Scientist: The target is a bacterial HigA family addiction module antidote protein: MPTRAKRTAPSRRQPTHPGAILRQDVLPALALSVTHAARDLRVTRQTLHRLLSESTSVTPDMAVRLGKFCGNGPELWMRMQAAYDLWKAERALQDQVRAIPNRARRRPRLLPGGLRGDKPTRRGVRAEAP

The starting minibinder is: GKEEAIEIIKSILSELAEEHEKVKNNIGEYVKFLPKLEEKFERIMEEAEEAGVSDEEVKELIEKVKDEKLREILLRKLRNYIASQ

In silico complex, binder last:
């Protein structure tokens, strides 16, 4: 089985905004108008229109509503939004991040008669939205 | 090689078509399928890049997908991929 060899960053493509999923896939499959869907979700039509046009984010509140509405739980909706937001942030901050040092790297340290090796430790824990 | 990569891409597209068919009438399962679609699309493009399969060749393979909605999703993803180069 060929081993995947990754030479470039995998995040070059814009992830799909969860609002596009609702607009293109969910509402048509349910045969629902925006008005009916907004009523079911207990949000205003304007709030739903903003999400469907991808001009606003899925909040935890909306993720819970969508999770019940679609029967798939809130976590997927949050992951989709996070992937989209992270992609945008990485592109917008590319030059600034280049200037941030990687504190996980350590200089070799030579000690008389001692052994001293710190394994690289992953300290950057990606914040998970509670 | 290139010929092998094309066969892998065809296999991935066939798997997507089969999975889509099973879930397209259950909205909760359909939404769960969409991240799998994203992952497999990324694998298609990785195979193509490593083997020198052009974007146009990938497009031709996607156009043979029979399900119109799945085909449209994949073509949209390809357009976005090309624009991000």
């Amino acid at each position: 089985m060929p081993t995947r060899a990754k030479r470039t960053a995998p995040s070059r493509r814009q992830p799909t905004h969860p609002g596009a999923i609702l607009r293109q896939d969910v509402l048509p499959a349910l045969a629902l108008s925006v008005t009916h869907a907004a009523r079911d979700l207990r949000v205003t039509r304007q709030t739903l229109h903003r999400l469907l046009s991808e001009s606003t984010s899925v909040t935890p509140d909306m993720a819970v509503r969508l999770g019940k509405f679609c029967g798939n739980g809130p976590e997927l909706w949050m992951r989709m939004q996070a992937a989209y937001d992270l992609w945008k942030a990485e592109r917008a901050l590319q030059d600034q991040v280049r200037a941030i040092p990687n504190r996980a790297r350590r200089r070799p340290r030579l000690l008389p008669g001692g052994l001293r090796g710190d394994k690289p430790t992953r300290r950057g824990v990606r914040a998970e939205a509670p | 090689g290139k010929e092998e990569a094309i066969e892998i891409i065809k296999s991935i597209l066939s798997e997507l078509a089969e999975e889509h068919e099973k879930v397209k009438n259950n909205i909760g399962e359909y939404v769960k399928f969409l991240p799998k679609l994203e992952e497999k699309f990324e694998r298609i493009m990785e195979e193509a890049e490593e083997a020198g399969v052009s974007d146009e060749e990938v497009k031709e393979l996607i156009e043979k997908v029979k399900d119109e909605k799945l085909r449209e999703i994949l073509l949209r993803k390809l357009r976005n991929y090309i624009a991000s180069q």

Colleague: All structures and binding effects here are computed, and only experiments could confirm them.

Scientist: How do the binder mutations E50→P and R76→I affect binding?

Colleague: They impair predicted binding. Neither design docks convincingly, so contacts can't explain it. Proline may disrupt helix 2, while isoleucine removes a positive charge from helix 4. The start remains the incumbent, our best design so far.

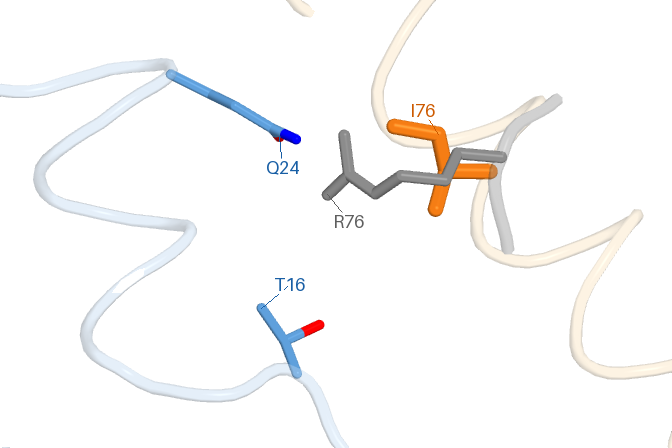
R76→I near target T16 and Q24, with the old side chain gray, the new one orange and target residues blue. Dashes in these pictures mark polar contacts in a single prediction; the discussion ignores those that don't recur across predictions.

Scientist: Say we put I27→K and K32→Y into helix 2. Gain, loss or no real change?

Colleague: No real change is predicted. One site gains a charge and the other trades its charge for a ring, but the binder's placement stays uncertain.

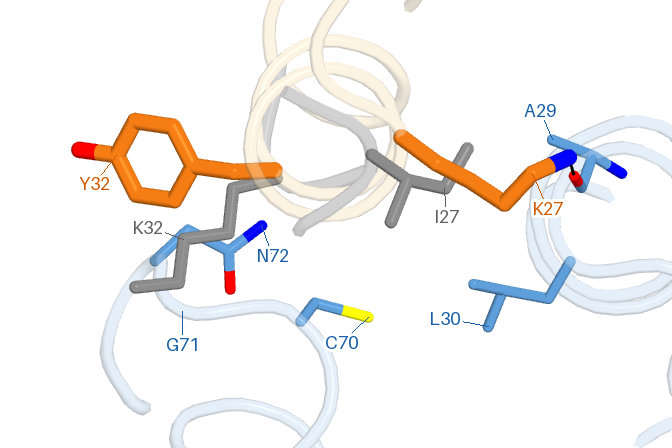
I27→K and K32→Y near target A29, L30, C70 and N72, with the old binder overlaid on the new pose.

Scientist: Do V31→E, K32→F and E50→M make it bind better?

Colleague: No, it is predicted to bind worse. All three alter charge along helix 2, and without a reliable pose I can't single one out.

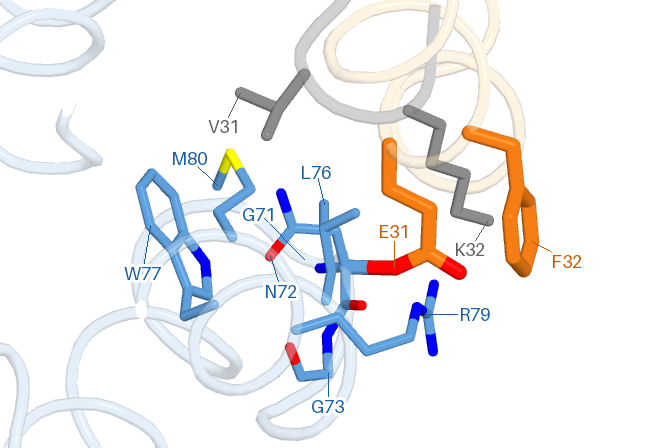
V31→E and K32→F near target N72, L76, W77 and M80.

Scientist: Characterise the effect of G28→Y, L34→F and S84→E.

Colleague: Essentially unchanged binding, as modelled. Two new rings on helix 2 and an acid on helix 4 leave the docking unresolved.

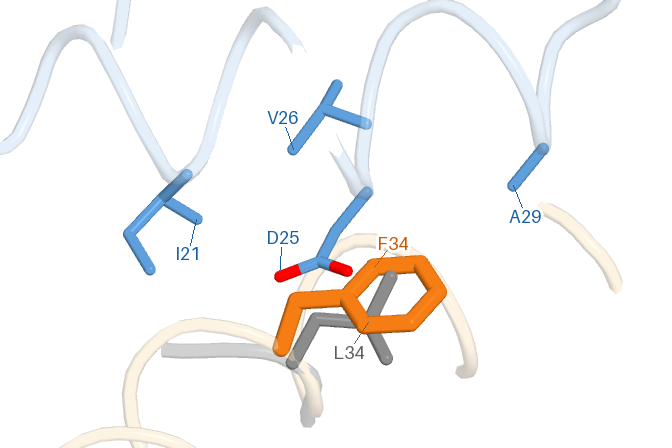
L34→F near target I21, D25, V26 and A29, with the old binder overlaid on the new pose.

Scientist: Suppose we make E46→I alone. Any gain or loss?

Colleague: Neither is expected. This helix 2 isoleucine rests against target P10, but that nonpolar contact apparently adds little. We keep the start.

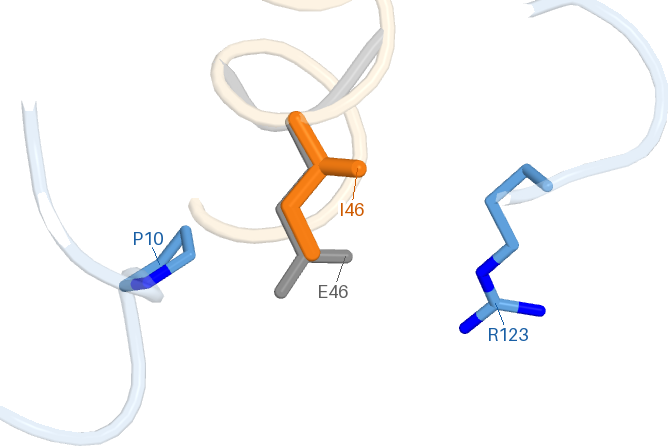
E46→I near target P10 and R123, with the old binder overlaid on the new pose.

Scientist: Does binding go up with G28→E, V31→N and I73→S?

Colleague: No, predicted binding drops, with no trustworthy contacts to say why. Making hydrophobic sites in helices 2 and 4 polar could cost packing, though replacing the glycine could matter too.

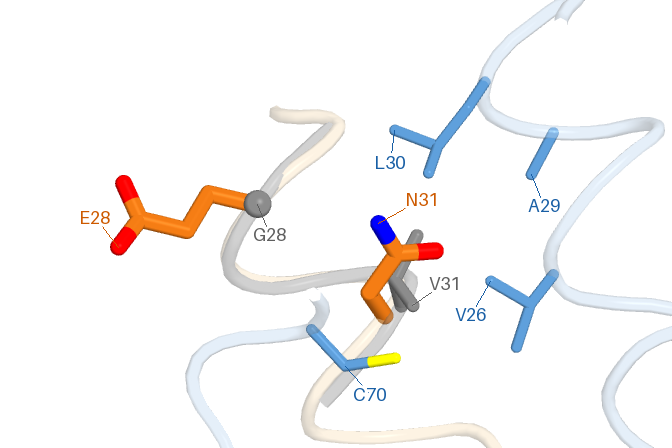
G28→E and V31→N near target V26, A29, L30 and C70, with the old binder overlaid on the new pose.

Scientist: What is the outcome of Y30→H, E42→D and K69→F?

Colleague: Impaired binding, by the calculation. The pose is still undetermined. Aspartate suits helices less than glutamate does, so a less stable helix 2 is one possibility.

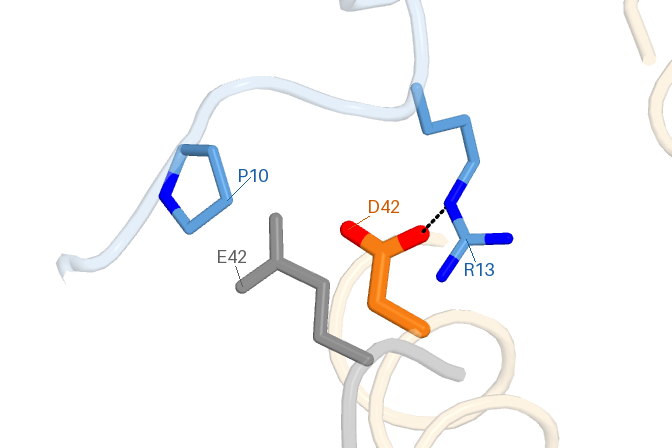
E42→D near target P10 and R13.

Scientist: Say the step is just K69→S. Gain, loss or neither?

Colleague: No real change is computed. This helix 4 site seems to tolerate losing its charge, although no dependable pose emerges.

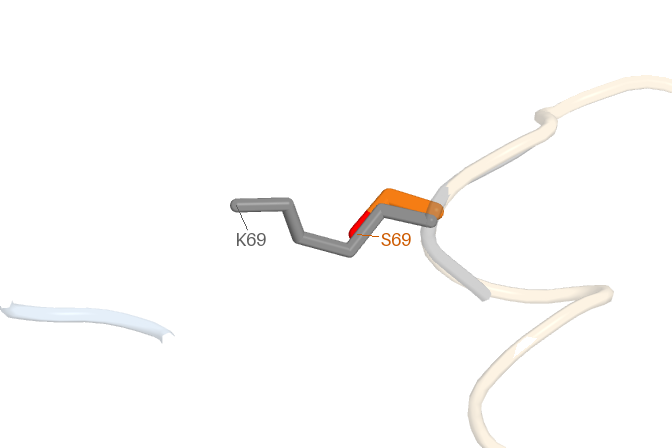
K69→S, with the old binder overlaid on the new pose and no target residue close enough to draw.

Scientist: Do F41→D and Y81→S help?

Colleague: No, predicted binding stays about the same. Helices 2 and 4 each lose a ring, and the docking remains too uncertain to interpret.

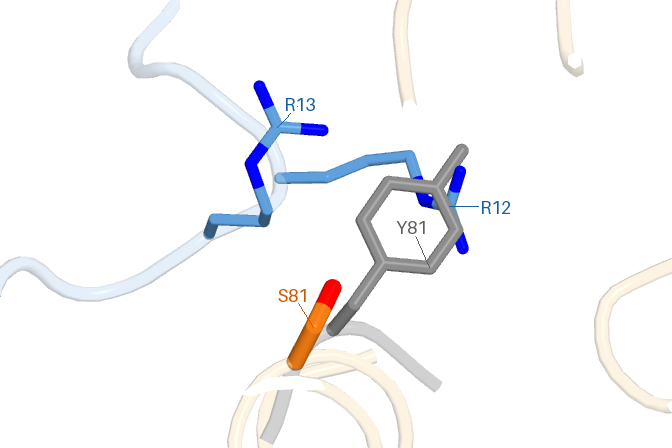
Y81→S near target R12 and R13.

Scientist: How would you describe the effect of N80→E?

Colleague: Improved predicted binding, making this the incumbent. The binder now has a credible pose, with E80 on helix 4 just brushing target R13. Attraction between the new negative charge and that arginine may help, though so light a contact is only a partial explanation.

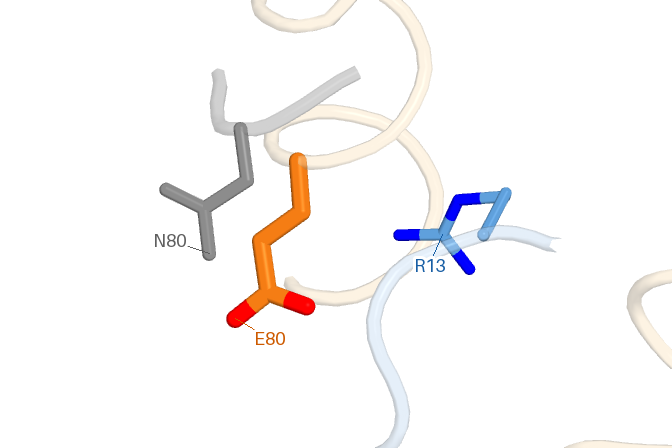
N80→E near target R13.

Scientist: Keeping E80, say we add K32→F, E50→D and R76→H. Gain or loss?

Colleague: A large predicted loss, and the pose becomes unreliable again. In the incumbent, binder K32 lies against target N72 and L76, while binder E50 grazes target R4. Binder R76 packs against and hydrogen-bonds to target Q24, and forms a salt bridge with target D25. Histidine, shorter and mostly neutral, probably can't keep that bridge, but the other mutations may share the blame.

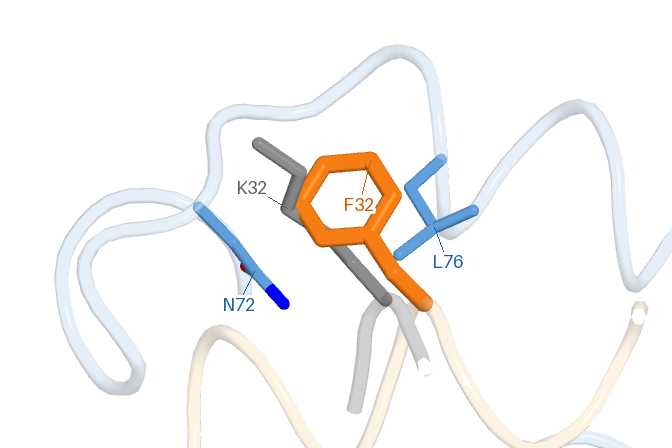
K32→F near target N72 and L76.

Scientist: Do I27→L, G28→S and K77→L improve on the incumbent?

Colleague: No, modelled binding is worse. Leucine 27 keeps isoleucine's contacts with target V26, L30 and C70. But binder G28's backbone hydrogen bonds to target C70 and N72 give way to a serine bond to the backbone of target G71. Leucine 77 loses lysine's hydrogen bond to target T16. Target R13 gains a salt bridge with binder E38 but loses its packing with binder Y81. The lost hydrogen bonds plausibly outweigh the gains.

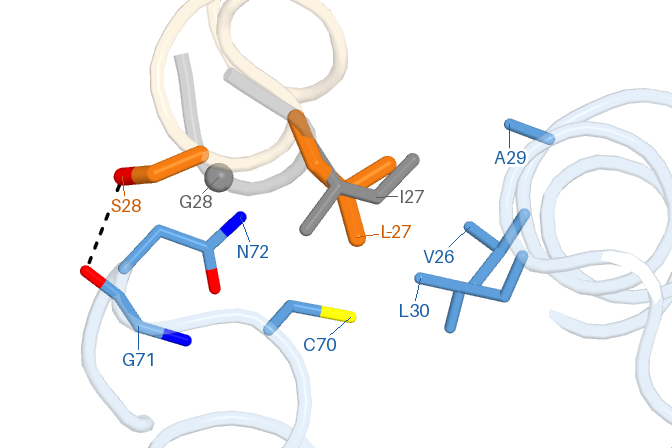
I27→L and G28→S near target V26, L30, C70, G71 and N72.

Scientist: Characterise I27→K, L34→F and F41→I together.

Colleague: Predicted binding is about unchanged, in a different pose. Lysine 27 only skims target A29 and L30, giving up isoleucine's packing. Binder residue 34 moves from target I21 and D25 to D25 and A29, and residue 41 loses its faint touch on target R13. The rearrangement may compensate for the lost contacts. The incumbent stays.

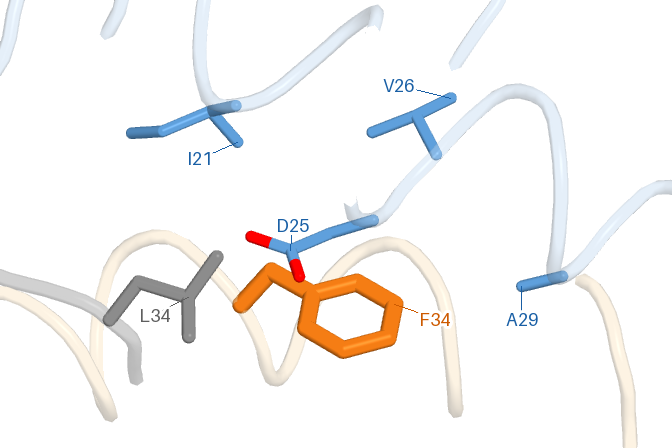
L34→F near target I21, D25, V26 and A29.

Scientist: Suppose we introduce L34→Y and P35→F. Which way does binding go?

Colleague: A loss is predicted. The pose shifts, and tyrosine 34 keeps target I21 but exchanges D25 for T16, while binder Y30 settles against D25. Phenylalanine 35 reaches target L76 as well as M80, which proline already meets. The contacts alone don't explain the loss; perhaps two adjacent rings fit poorly.

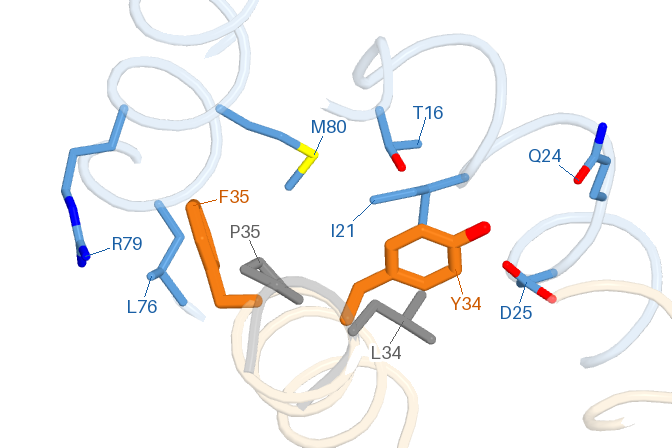
L34→Y and P35→F near target T16, I21, D25, L76 and M80.

Scientist: Is binding any better with P35→L, K77→N and Y81→D?

Colleague: Yes, predicted binding rises greatly, and this becomes the incumbent. Leucine 35 extends proline's contact with target M80 to L76, and should suit a helix better. Asparagine 77 trades lysine's bond to target T16 for packing and hydrogen bonds with target R13, one involving backbone. Aspartate 81 gives up tyrosine's packing on R13 for salt bridges with target R4 and R7.

As the pose shifts, binder E49 pairs with target R7 and binder D55 leans on target R4. Binder E42 lets go of target R13, and binder R76 loses its hydrogen bond to target Q24. Hydrophobic fit and charge matching may both contribute, but no mutation is isolated.

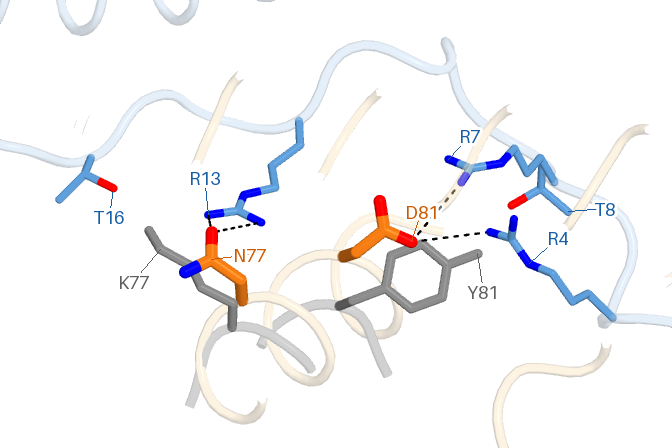
K77→N and Y81→D near target R4, R7, R13 and T16.

Scientist: On that incumbent, what is the effect of Y30→F and D55→F?

Colleague: Improved binding is predicted, so both are kept. Residue 30 hardly touches target D25 with either ring. Phenylalanine 55, on helix 3, loses aspartate's packing and salt bridge with target R4 and finds no steady partner. The pose shifts, bringing binder E42 against target R12 and parting binder E49 and D81 from target R7. These contacts don't account for the gain.

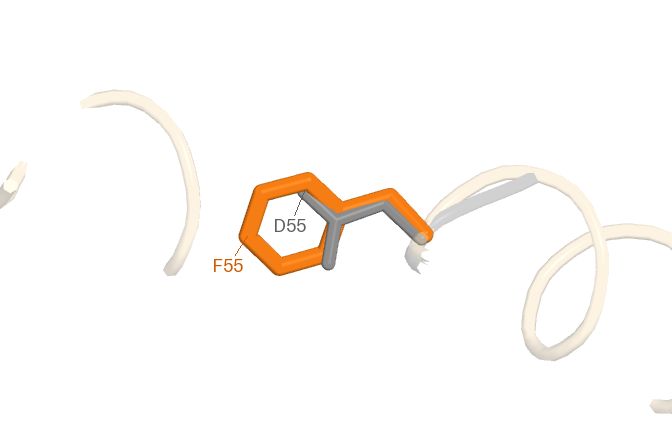
D55→F, with the old binder overlaid on the new pose and no target residue close enough to draw.

Scientist: Which design ranks best overall?

Colleague: The one carrying Y30→F, P35→L, D55→F, K77→N, N80→E and Y81→D. It has a confidently modelled interface and is predicted to bind far better than the start: GKEEAIEIIKSILSELAEEHEKVKNNIGEFVKFLLKLEEKFERIMEEAEEAGVSFEEVKELIEKVKDEKLREILLRNLREDIASQ

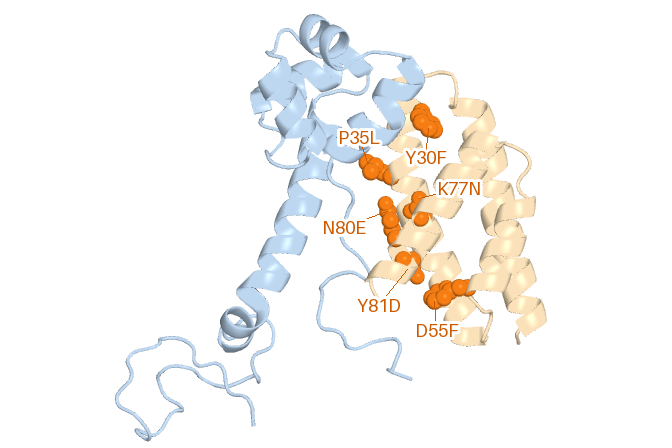
The final complex, with the target pale blue, the binder pale orange and side chains that differ from the start as orange spheres.

Scientist: So what does this target want from a binder?

Colleague: The predictions favor a hydrophobic stretch on helix 2. Binder I27 covers target V26, L30 and C70; binder V31 meets target I21 and W77; binder L34 meets target I21 and D25; and binder L35 covers target L76 and M80. Glycine at binder position 28 supplies backbone hydrogen bonds to target C70 and N72.

They also favor acidic and polar partners for the target's arginine-rich loop. Binder N77 and E80 engage target R13, with binder S84 packed alongside, while binder E38, E42 and E49 meet target T16, R12 and R4, respectively. Target D25 takes a positive partner, binder R76. Of the retained mutations, only N80→E shows its predicted benefit alone.

The predictions argue against polar residues at binder position 31, replacing R76, phenylalanine at 32, and paired aromatics at 34 and 35. Each of those cautions comes from combined mutations, so it remains an inference.